# Mutating a minibinder against an insect C-type lectin domain

The target is a C-type lectin domain-containing protein from Neoptera. The binder covers the exposed edge of a β-strand near its C-terminus, a hydrophobic patch between that strand and a helix, and the loops around them.

Target sequence: MSSLSLQANWFKAQQYCRFHGMHLASISSQQENDKLEQYVKDSGYGREHFWTSGTDLAEEGSFFWMANGRPLTFVNWNAGEPNNFRYENGEEENCLELWNRDDKGLKWNDSPCSFETFFICEVRSD

Starting binder, 65 residues: DDDDELRLFVVFGPGKALVLPNPNEELRERLEKAVESGDEEEAQKVIKEYKEWLKKEKEKKKAAQ

A model of the two together, with the target as the first chain:
């Protein structure tokens, strides 16, 4: 049941978090972002991609945190993101990931929700 | 609603799950060990206990107001 070798697309990641009584994470401050950045870097995962609960699937260009339903207020996008790229198969980049792209810190990127990568769950009181 | 300092984050990926530092170090360590050993029952128990702890911390904060 508890698989330590998990990469998942955004939908499976959400399902996994919810199965364990958690949610895909929301990032509400620079302090939270910095804490995550330092820990994943120190653990050897500093260049990986991490799913969060952020998405604009409901309305292109309007990201919100699925974990709590609130629009983004704090943002930390990589330069040029979100770029609204559209693949030839029609797939768009509608899910929010954390990614240290340029060695300038763990910043945010929009990415196809079907991509499989690391993900972050959070425990909420409700 | 949840205090930023009290939030518990768990990172999942190939090889190992990471549980970020948290003021409730006892539960953080238990969760990390449970996930690393594949003890699903213990992991779910710890998460439930963590939610109860969060509720108590919120009540303490309100009572101190």
């Amino acid at each position: 049941m508890s698989s330590l070798s998990l990469q998942a697309n955004w939908f499976k990641a959400q399902q996994y978090c919810r199965f364990h009584g958690m949610h895909l994470a929301s990032i509400s401050s620079q302090q939270e972002n910095d804490k995550l950045e330092q820990y994943v870097k120190d653990s050897g995962y500093g260049r990986e991609h991490f799913w969060t609960s952020g998405t604009d699937l409901a309305e292109e260009g309007s990201f919100f945190w699925m974990a709590n339903g609130r629009p983004l207020t704090f943002v930390n996008w990589n330069a040029g993101e979100p770029n609204n790229f559209r693949y030839e198969n029609g797939e768009e980049e509608n899910c929010l990931e954390l990614w240290n792209r340029d060695d300038k810190g763990l910043k945010w990127n929009d990415s196809p929700c079907s991509f499989e990568t690391f993900f972050i769950c959070e425990v909420r009181s409700d | 609603d949840d205090d930023d300092e009290l939030r518990l984050f768990v990172v999942f990926g190939p090889g190992k799950a990471l549980v970020l530092p948290n003021p409730n170090e006892e539960l953080r360590e238990r969760l990390e060990k449970a996930v690393e050993s594949g003890d699903e029952e213990e992991a779910q128990k710890v998460i439930k206990e963590y939610k109860e702890w969060l509720k108590k911390e919120k009540e303490k904060k309100k009572a101190a107001q």

The binder's first strand pairs with the target's strand from Phe119 to Val123. Its second strand lies against the target helix carrying Leu36 and Tyr39, and its second helix passes over the target's His20 and Val123. All structures and outcomes here are computed predictions, unverified by experiment.

## 1. Leu8Trp

Leu8Trp appears highly detrimental to predicted binding. Leu8, in the binder's first strand, both pairs its backbone with the target's Val123 and packs against it. Tryptophan keeps the pairing but loses the packing, and the binder's Ile47 also leaves Val123. The indole is probably too bulky here, and the starting design is kept.

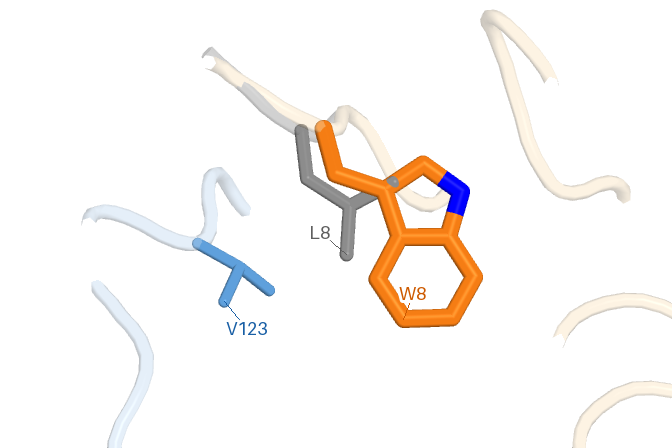
Leu8Trp beside the target's Val123, with the old side chain in gray, the new one in orange and target residues in blue. In every panel, a dashed line is a polar contact in that particular model; some don't hold up in repeat predictions, and the text doesn't count them.

## 2. Tyr50Arg

Under Tyr50Arg, the modelled interface becomes much weaker. Tyr50, in the binder's second helix, rests on the target's Val123, whereas the mutant cannot be placed reliably on the target. A flexible, charged side chain is plausibly a poor substitute for a ring beside this nonpolar residue. Tyrosine stays.

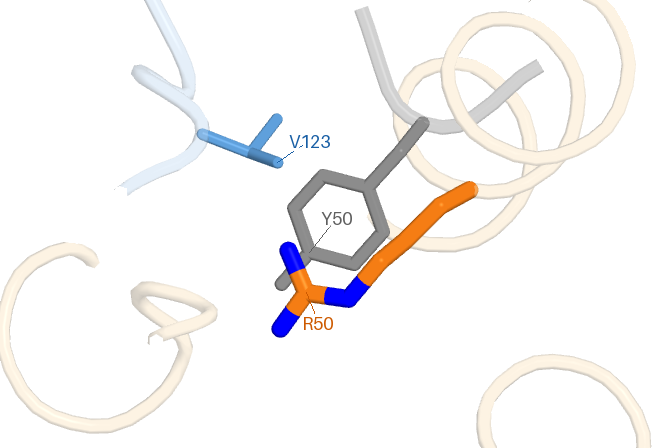
Tyr50Arg with the target's Val123.

## 3. Asp1Glu, Val10Ile and Gln44Arg

With Asp1Glu, Val10Ile and Gln44Arg in place, the target is predicted to be engaged far better than by the starting design. Neither acid at the binder's N-terminus makes a lasting contact. In the first strand, Ile10 keeps the backbone pairing with the target's Cys121 and adds packing on its Met22. In the second helix, Gln44 only grazes the target's Phe19 and His20, while the longer Arg44 lies against both.

Fuller coverage of these side chains may explain the gain, though no single mutation can be credited. All three are carried forward in the best design so far.

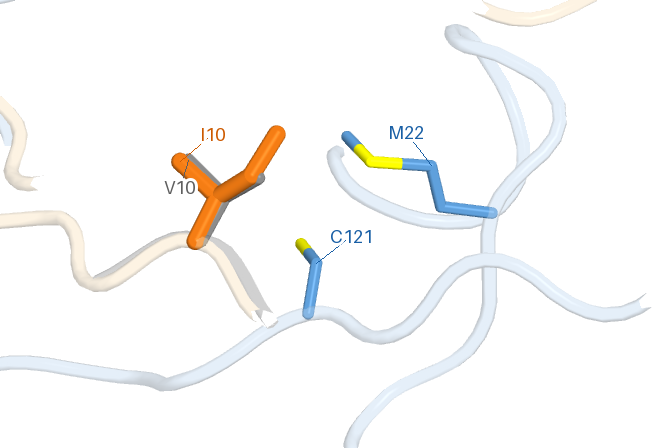
Val10Ile with the target's Met22 and Cys121.

## 4. Ala17Pro

Given Ala17Pro, the mutant is expected to surpass the best design so far in binding the target. Ala17, in the loop between the binder's strands, just brushes the target's Leu4, and proline has no stable contact of its own. Nearby, however, the binder's Pro14 gains packing on the target's Tyr45 and Glu48. Further away, the binder's Ile10 shifts from the target's Met22 to Val123, and its Asp2 loses hydrogen bonding to the target's Ser125.

Proline restricts the backbone, so it may hold the loop in a shape that suits the target. Pro17 joins the best design so far.

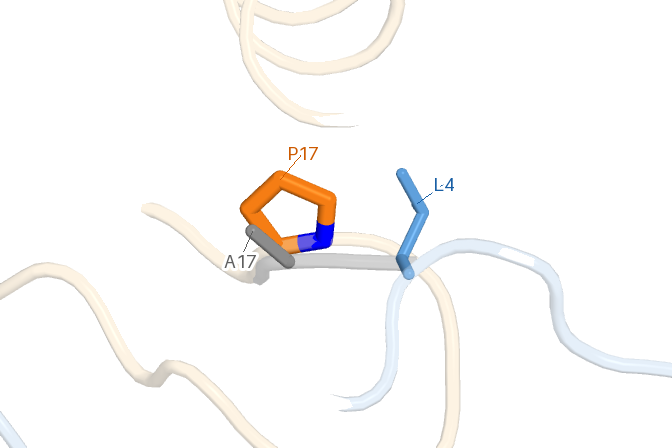
Ala17Pro with the target's Leu4.

## 5. Phe9His, Ile10Trp and Leu18Phe

Here's the takeaway for Phe9His, Ile10Trp and Leu18Phe: predicted binding deteriorates sharply. The binder's Phe9 sits among the target's Ala25, Leu36, Ile120 and Glu122. Histidine hydrogen-bonds to Glu122 but gives up Ala25. Trp10 packs on the target's Met22 instead of Val123, while Phe18, in the second strand, keeps leucine's partners. A polar ring in a largely hydrophobic site is one possible cause, and extra bulk is another. None is kept.

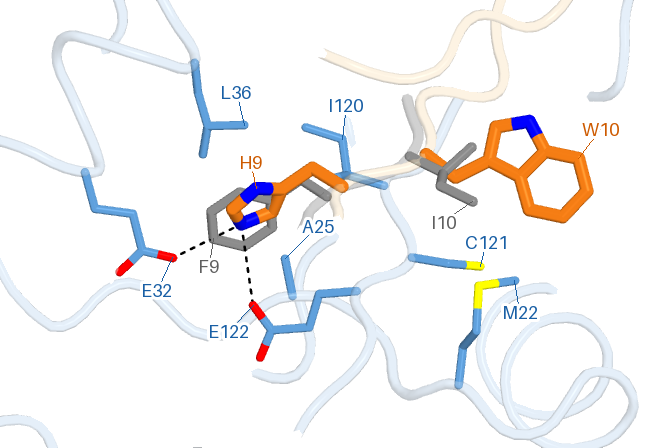
Phe9His and Ile10Trp amid the target's Met22, Ala25, Leu36, Ile120, Cys121 and Glu122.

## 6. Val11Ser

Val11Ser appears very damaging to predicted binding. Val11, in the binder's first strand, packs against the target's Tyr45, Phe50 and Ile120, whereas serine hardly reaches the patch. It probably leaves a gap and puts a hydroxyl in nonpolar surroundings, and it is also less inclined to form a strand. Valine stays.

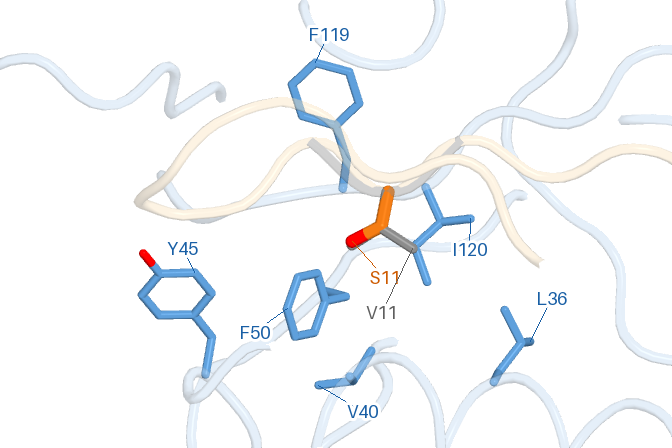
Val11Ser among the target's Leu36, Val40, Tyr45, Phe50, Phe119 and Ile120.

## 7. Phe9Trp, Gly13Leu and Glu40Arg

Under Phe9Trp, Gly13Leu and Glu40Arg, the interface is predicted to become far weaker. Trp9 trades the target's Ala25 for its Glu32. Leu13, at the start of the loop, packs on the target's Tyr45 and Phe118, which glycine only skims. Arg40, in the second helix, rests on the target's Phe19 as glutamate does.

Meanwhile, the binder's Gly15 and Lys16 lose their backbone hydrogen bonds to the target's Tyr45. Added bulk may displace the loop, but the mutations' effects cannot be separated. All are discarded.

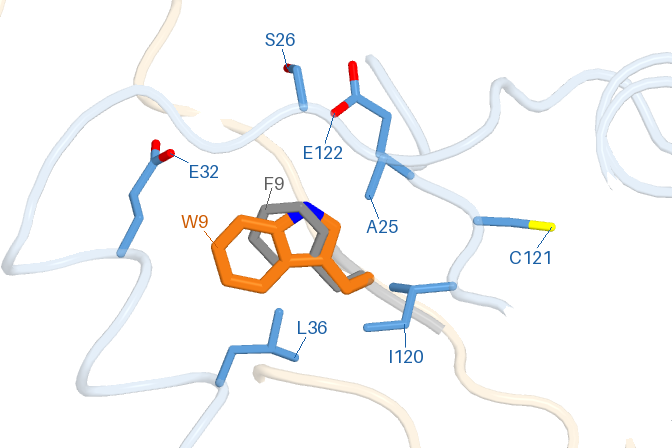
Phe9Trp with the target's Ala25, Glu32, Leu36, Ile120 and Glu122.

## 8. Glu32Ser

With the binder's Glu32Ser in place, the target is engaged about as well in the model as by the best design so far. Neither side chain at this position in the first helix contacts the target consistently, which probably explains the tolerance. The mutation is not adopted.

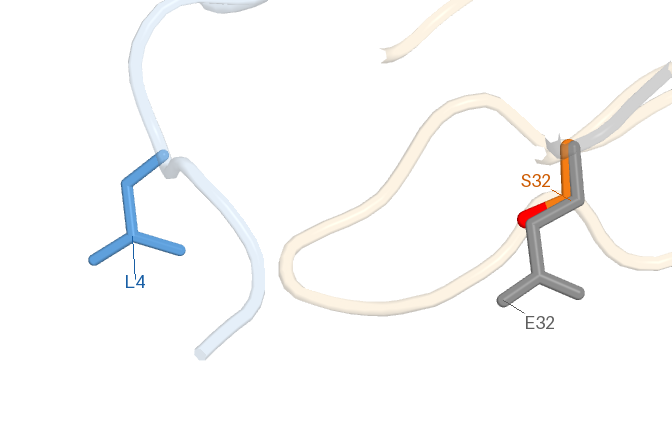
The binder's Glu32Ser with the target's Leu4.

## 9. Glu5Trp, Phe12Met and Glu32Phe

Given Glu5Trp, Phe12Met and Glu32Phe, the mutant is expected to fall far short of the best design so far. Phe12, in the binder's first strand, nestles among the target's Leu6, Tyr16, Met22, Phe119 and Cys121. Methionine retains only Tyr16 and Phe119. Trp5, in the N-terminal loop, merely grazes the target's Lys35, and the binder's Phe32 finds no steady partner. The mutant thus loses aromatic packing while adding rings with little to cover, which together may account for the drop. It is set aside.

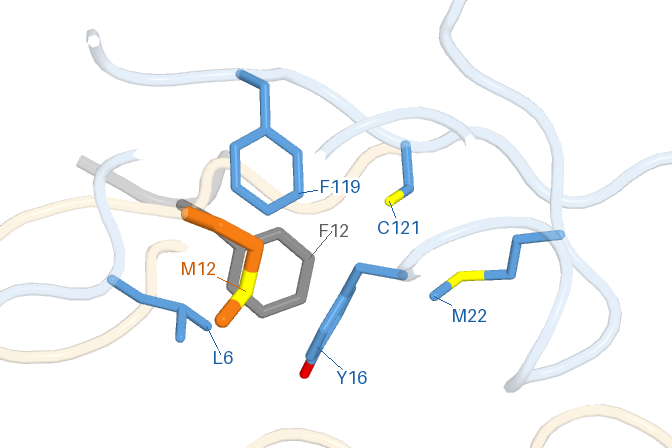
Phe12Met with the target's Leu6, Tyr16, Met22, Phe119 and Cys121.

## 10. Ile10Val, Arg44Gln and Lys51Ala

For Ile10Val, Arg44Gln and Lys51Ala, the takeaway is that computed binding deteriorates. The first two restore starting residues. Val10 packs on the target's Met22 rather than Val123, and Gln44 gives up arginine's packing on the target's Phe19 and His20 and its hydrogen bond to the Phe19 backbone. In the same helix, Ala51 loses lysine's hydrogen bond to the target's Gly21 backbone and its packing on Val123. Shorter side chains seem to lack the necessary reach, though each one's share is unknown. The longer residues stay.

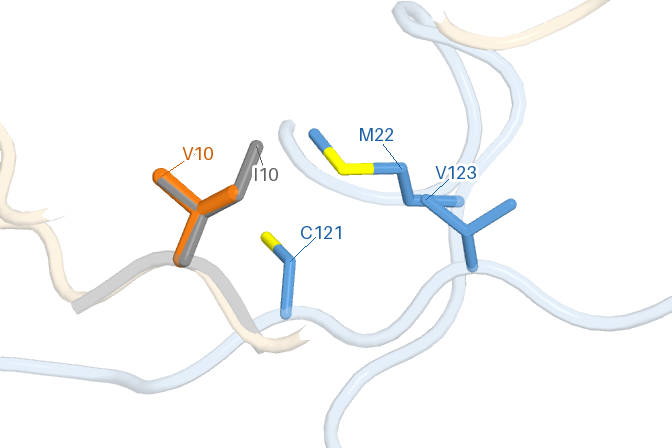
Ile10Val with the target's Met22, Cys121 and Val123.

## 11. Leu6Ile, Leu8Glu and Leu20Gln

Leu6Ile, Leu8Glu and Leu20Gln together appear strongly detrimental to predicted binding. Ile6, in the binder's N-terminal loop, gains backbone hydrogen bonding with the target's Ser125. Glu8 forms a salt bridge with the target's Lys35 but stops packing on Val123. Gln20, in the second strand, keeps the target's Tyr39 while losing Lys35 and Leu36. The new polar bonds apparently fail to repay the lost hydrophobic contact, and none of the mutations is kept.

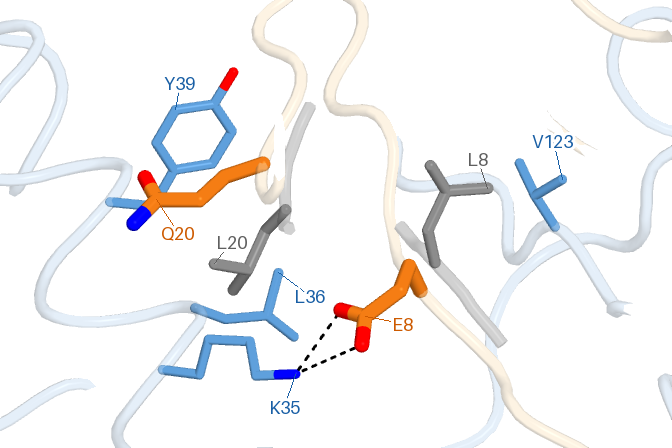
Leu8Glu and Leu20Gln with the target's Lys35, Leu36, Tyr39 and Val123.

## 12. Gly13Glu, Glu32Asp and Leu54Phe

Under Gly13Glu, Glu32Asp and Leu54Phe, the modelled interface becomes much weaker. The mutant has no dependable bound position, so its contacts cannot explain the result. Beforehand, Gly13 lies near the target's Tyr45, Phe50 and Phe118, the binder's Glu32 has no steady partner, and Leu54, in the second helix, covers the target's Val123, Arg124 and Ser125. A charge beside those rings or crowding at position 54 could be responsible. All three are dropped.

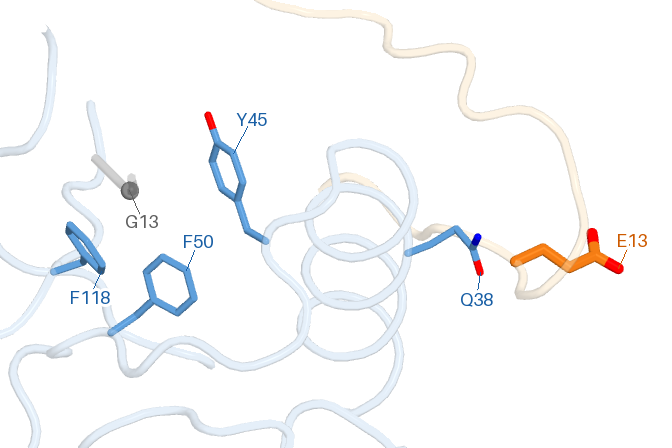
Gly13Glu, with the mutant laid onto the earlier design's pose, beside the target's Gln38, Tyr45, Phe50 and Phe118.

## 13. Pro14Lys, Leu18Met and Glu32Pro

With Pro14Lys, Leu18Met and Glu32Pro in place, the target is predicted to be engaged less well than by the best design so far. The binder's Pro14 packs on the target's Tyr45, Glu48 and Phe118, but lysine keeps only Phe118. Met18 exchanges the target's Tyr45 for Val40, and the loop's backbone hydrogen bonds to Tyr45 disappear. Pro32 has no steady contact, although it could distort the binder's first helix. A looser hold on Tyr45 is a plausible cause, and the mutant is not retained.

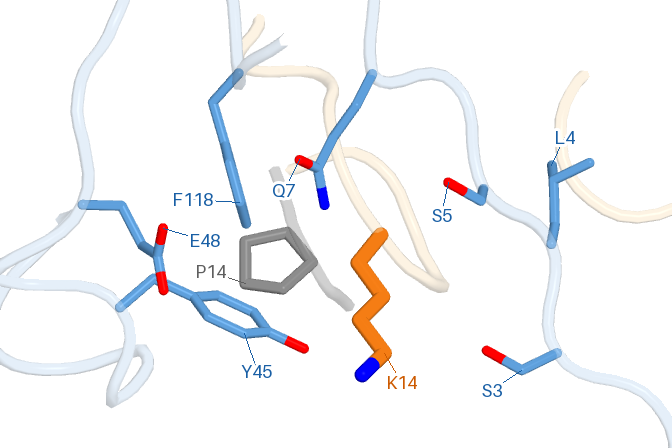
Pro14Lys with the target's Leu4, Ser5, Gln7, Tyr45, Glu48 and Phe118.

## 14. Asn22Met

Given the binder's Asn22Met, the mutant is expected to bind far less well than the best design so far. Asn22, just after the second strand, only brushes the target's Tyr39, and methionine makes no lasting contact. Elsewhere, the binder's Leu18 loses its packing on Tyr39. The local contacts do not explain so large a drop, but asparagine may help shape the binder's loop. It stays.

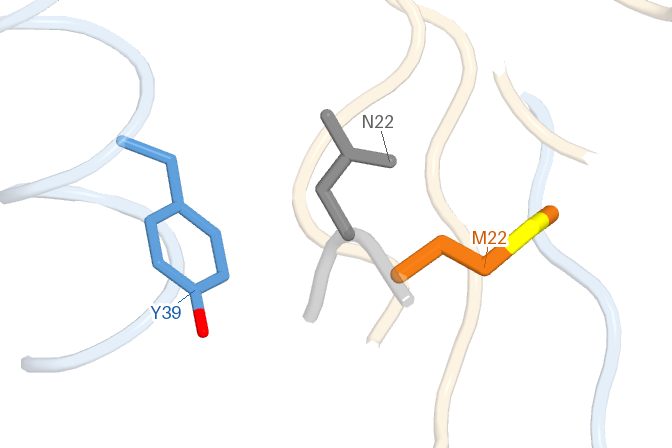
The binder's Asn22Met with the target's Tyr39.

## 15. Lys55Gln

Here's the takeaway for Lys55Gln: predicted binding holds roughly steady. Lys55, in the binder's second helix, leans on the target's Ser125, while glutamine only skims Ser125 and Asp126. This contact at the rim of the interface probably contributes little. Lysine is left in place.

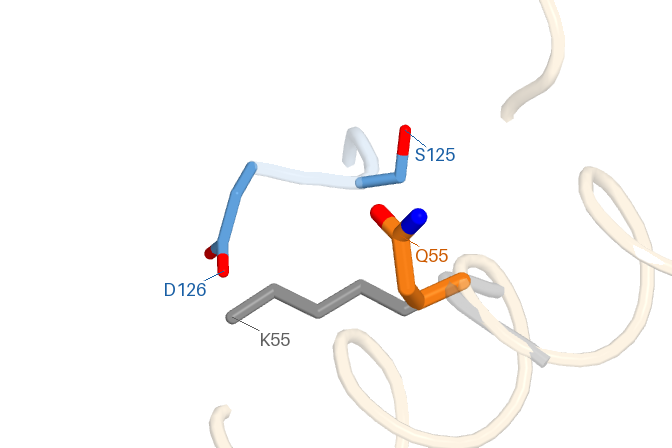
Lys55Gln with the target's Ser125 and Asp126.

## 16. Phe12Met

Phe12Met on its own appears detrimental to predicted binding. The backbone still pairs with the target's Phe119, but packing on its Leu6, Met22 and Cys121 is lost again. A flexible chain seems unable to fill the site as a broad ring does. The drop is smaller than in mutant 9, suggesting that the accompanying mutations there added to the cost. Phenylalanine stays.

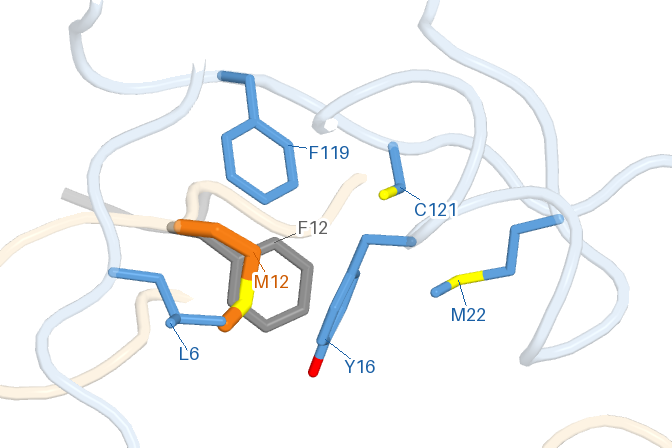
Phe12Met with the target's Leu6, Tyr16, Met22, Phe119 and Cys121.

## The resulting design

The best design overall is mutant 4, which carries Asp1Glu, Val10Ile, Ala17Pro and Gln44Arg. It is predicted to bind far better than the starting design, and its interface is modelled with confidence.

Final sequence: EDDDELRLFIVFGPGKPLVLPNPNEELRERLEKAVESGDEEEARKVIKEYKEWLKKEKEKKKAAQ

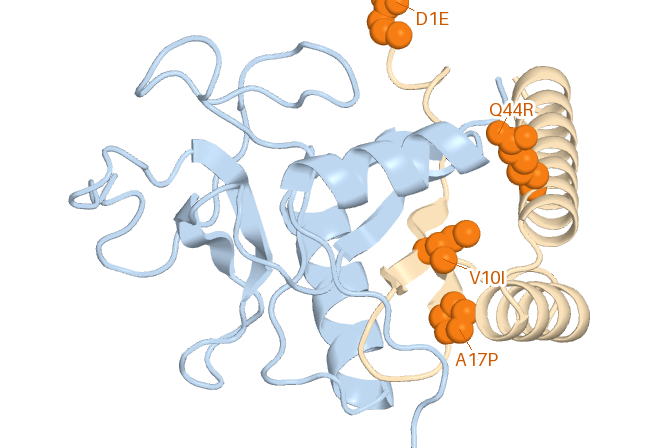
The whole final complex, with the target in pale blue, the binder in pale orange and side chains that differ from the start as orange spheres.

## What this target wants from a binder

The predictions favor a strand whose backbone pairs with the target's Phe119, Cys121 and Val123, lined with well-fitted hydrophobic side chains. In the binder these are Leu8, Phe9, Ile10, Val11 and Phe12, with single mutations supporting a medium aliphatic residue at 8, a nonpolar one at 11 and an aromatic ring at 12. Just before them, Arg7 forms salt bridges with the target's Glu32 and Glu122.

They also favor a compact, probably stiff binder loop, with Gly13, Pro14 and Pro17, that meets the target's Tyr45, followed by Leu18 and Leu20 against the target helix. In the binder's second helix, the long Arg44 and Lys51 reach the target's Phe19, His20 and Gly21. Tyr50 and Asn22 are worth keeping despite little direct contact in the final model, whereas binder positions 32 and 55 tolerate serine and glutamine, respectively.

The predictions argue against oversized rings in the paired strand, polar replacements for its hydrophobic residues, and new hydrogen bonds or salt bridges gained at the expense of close packing.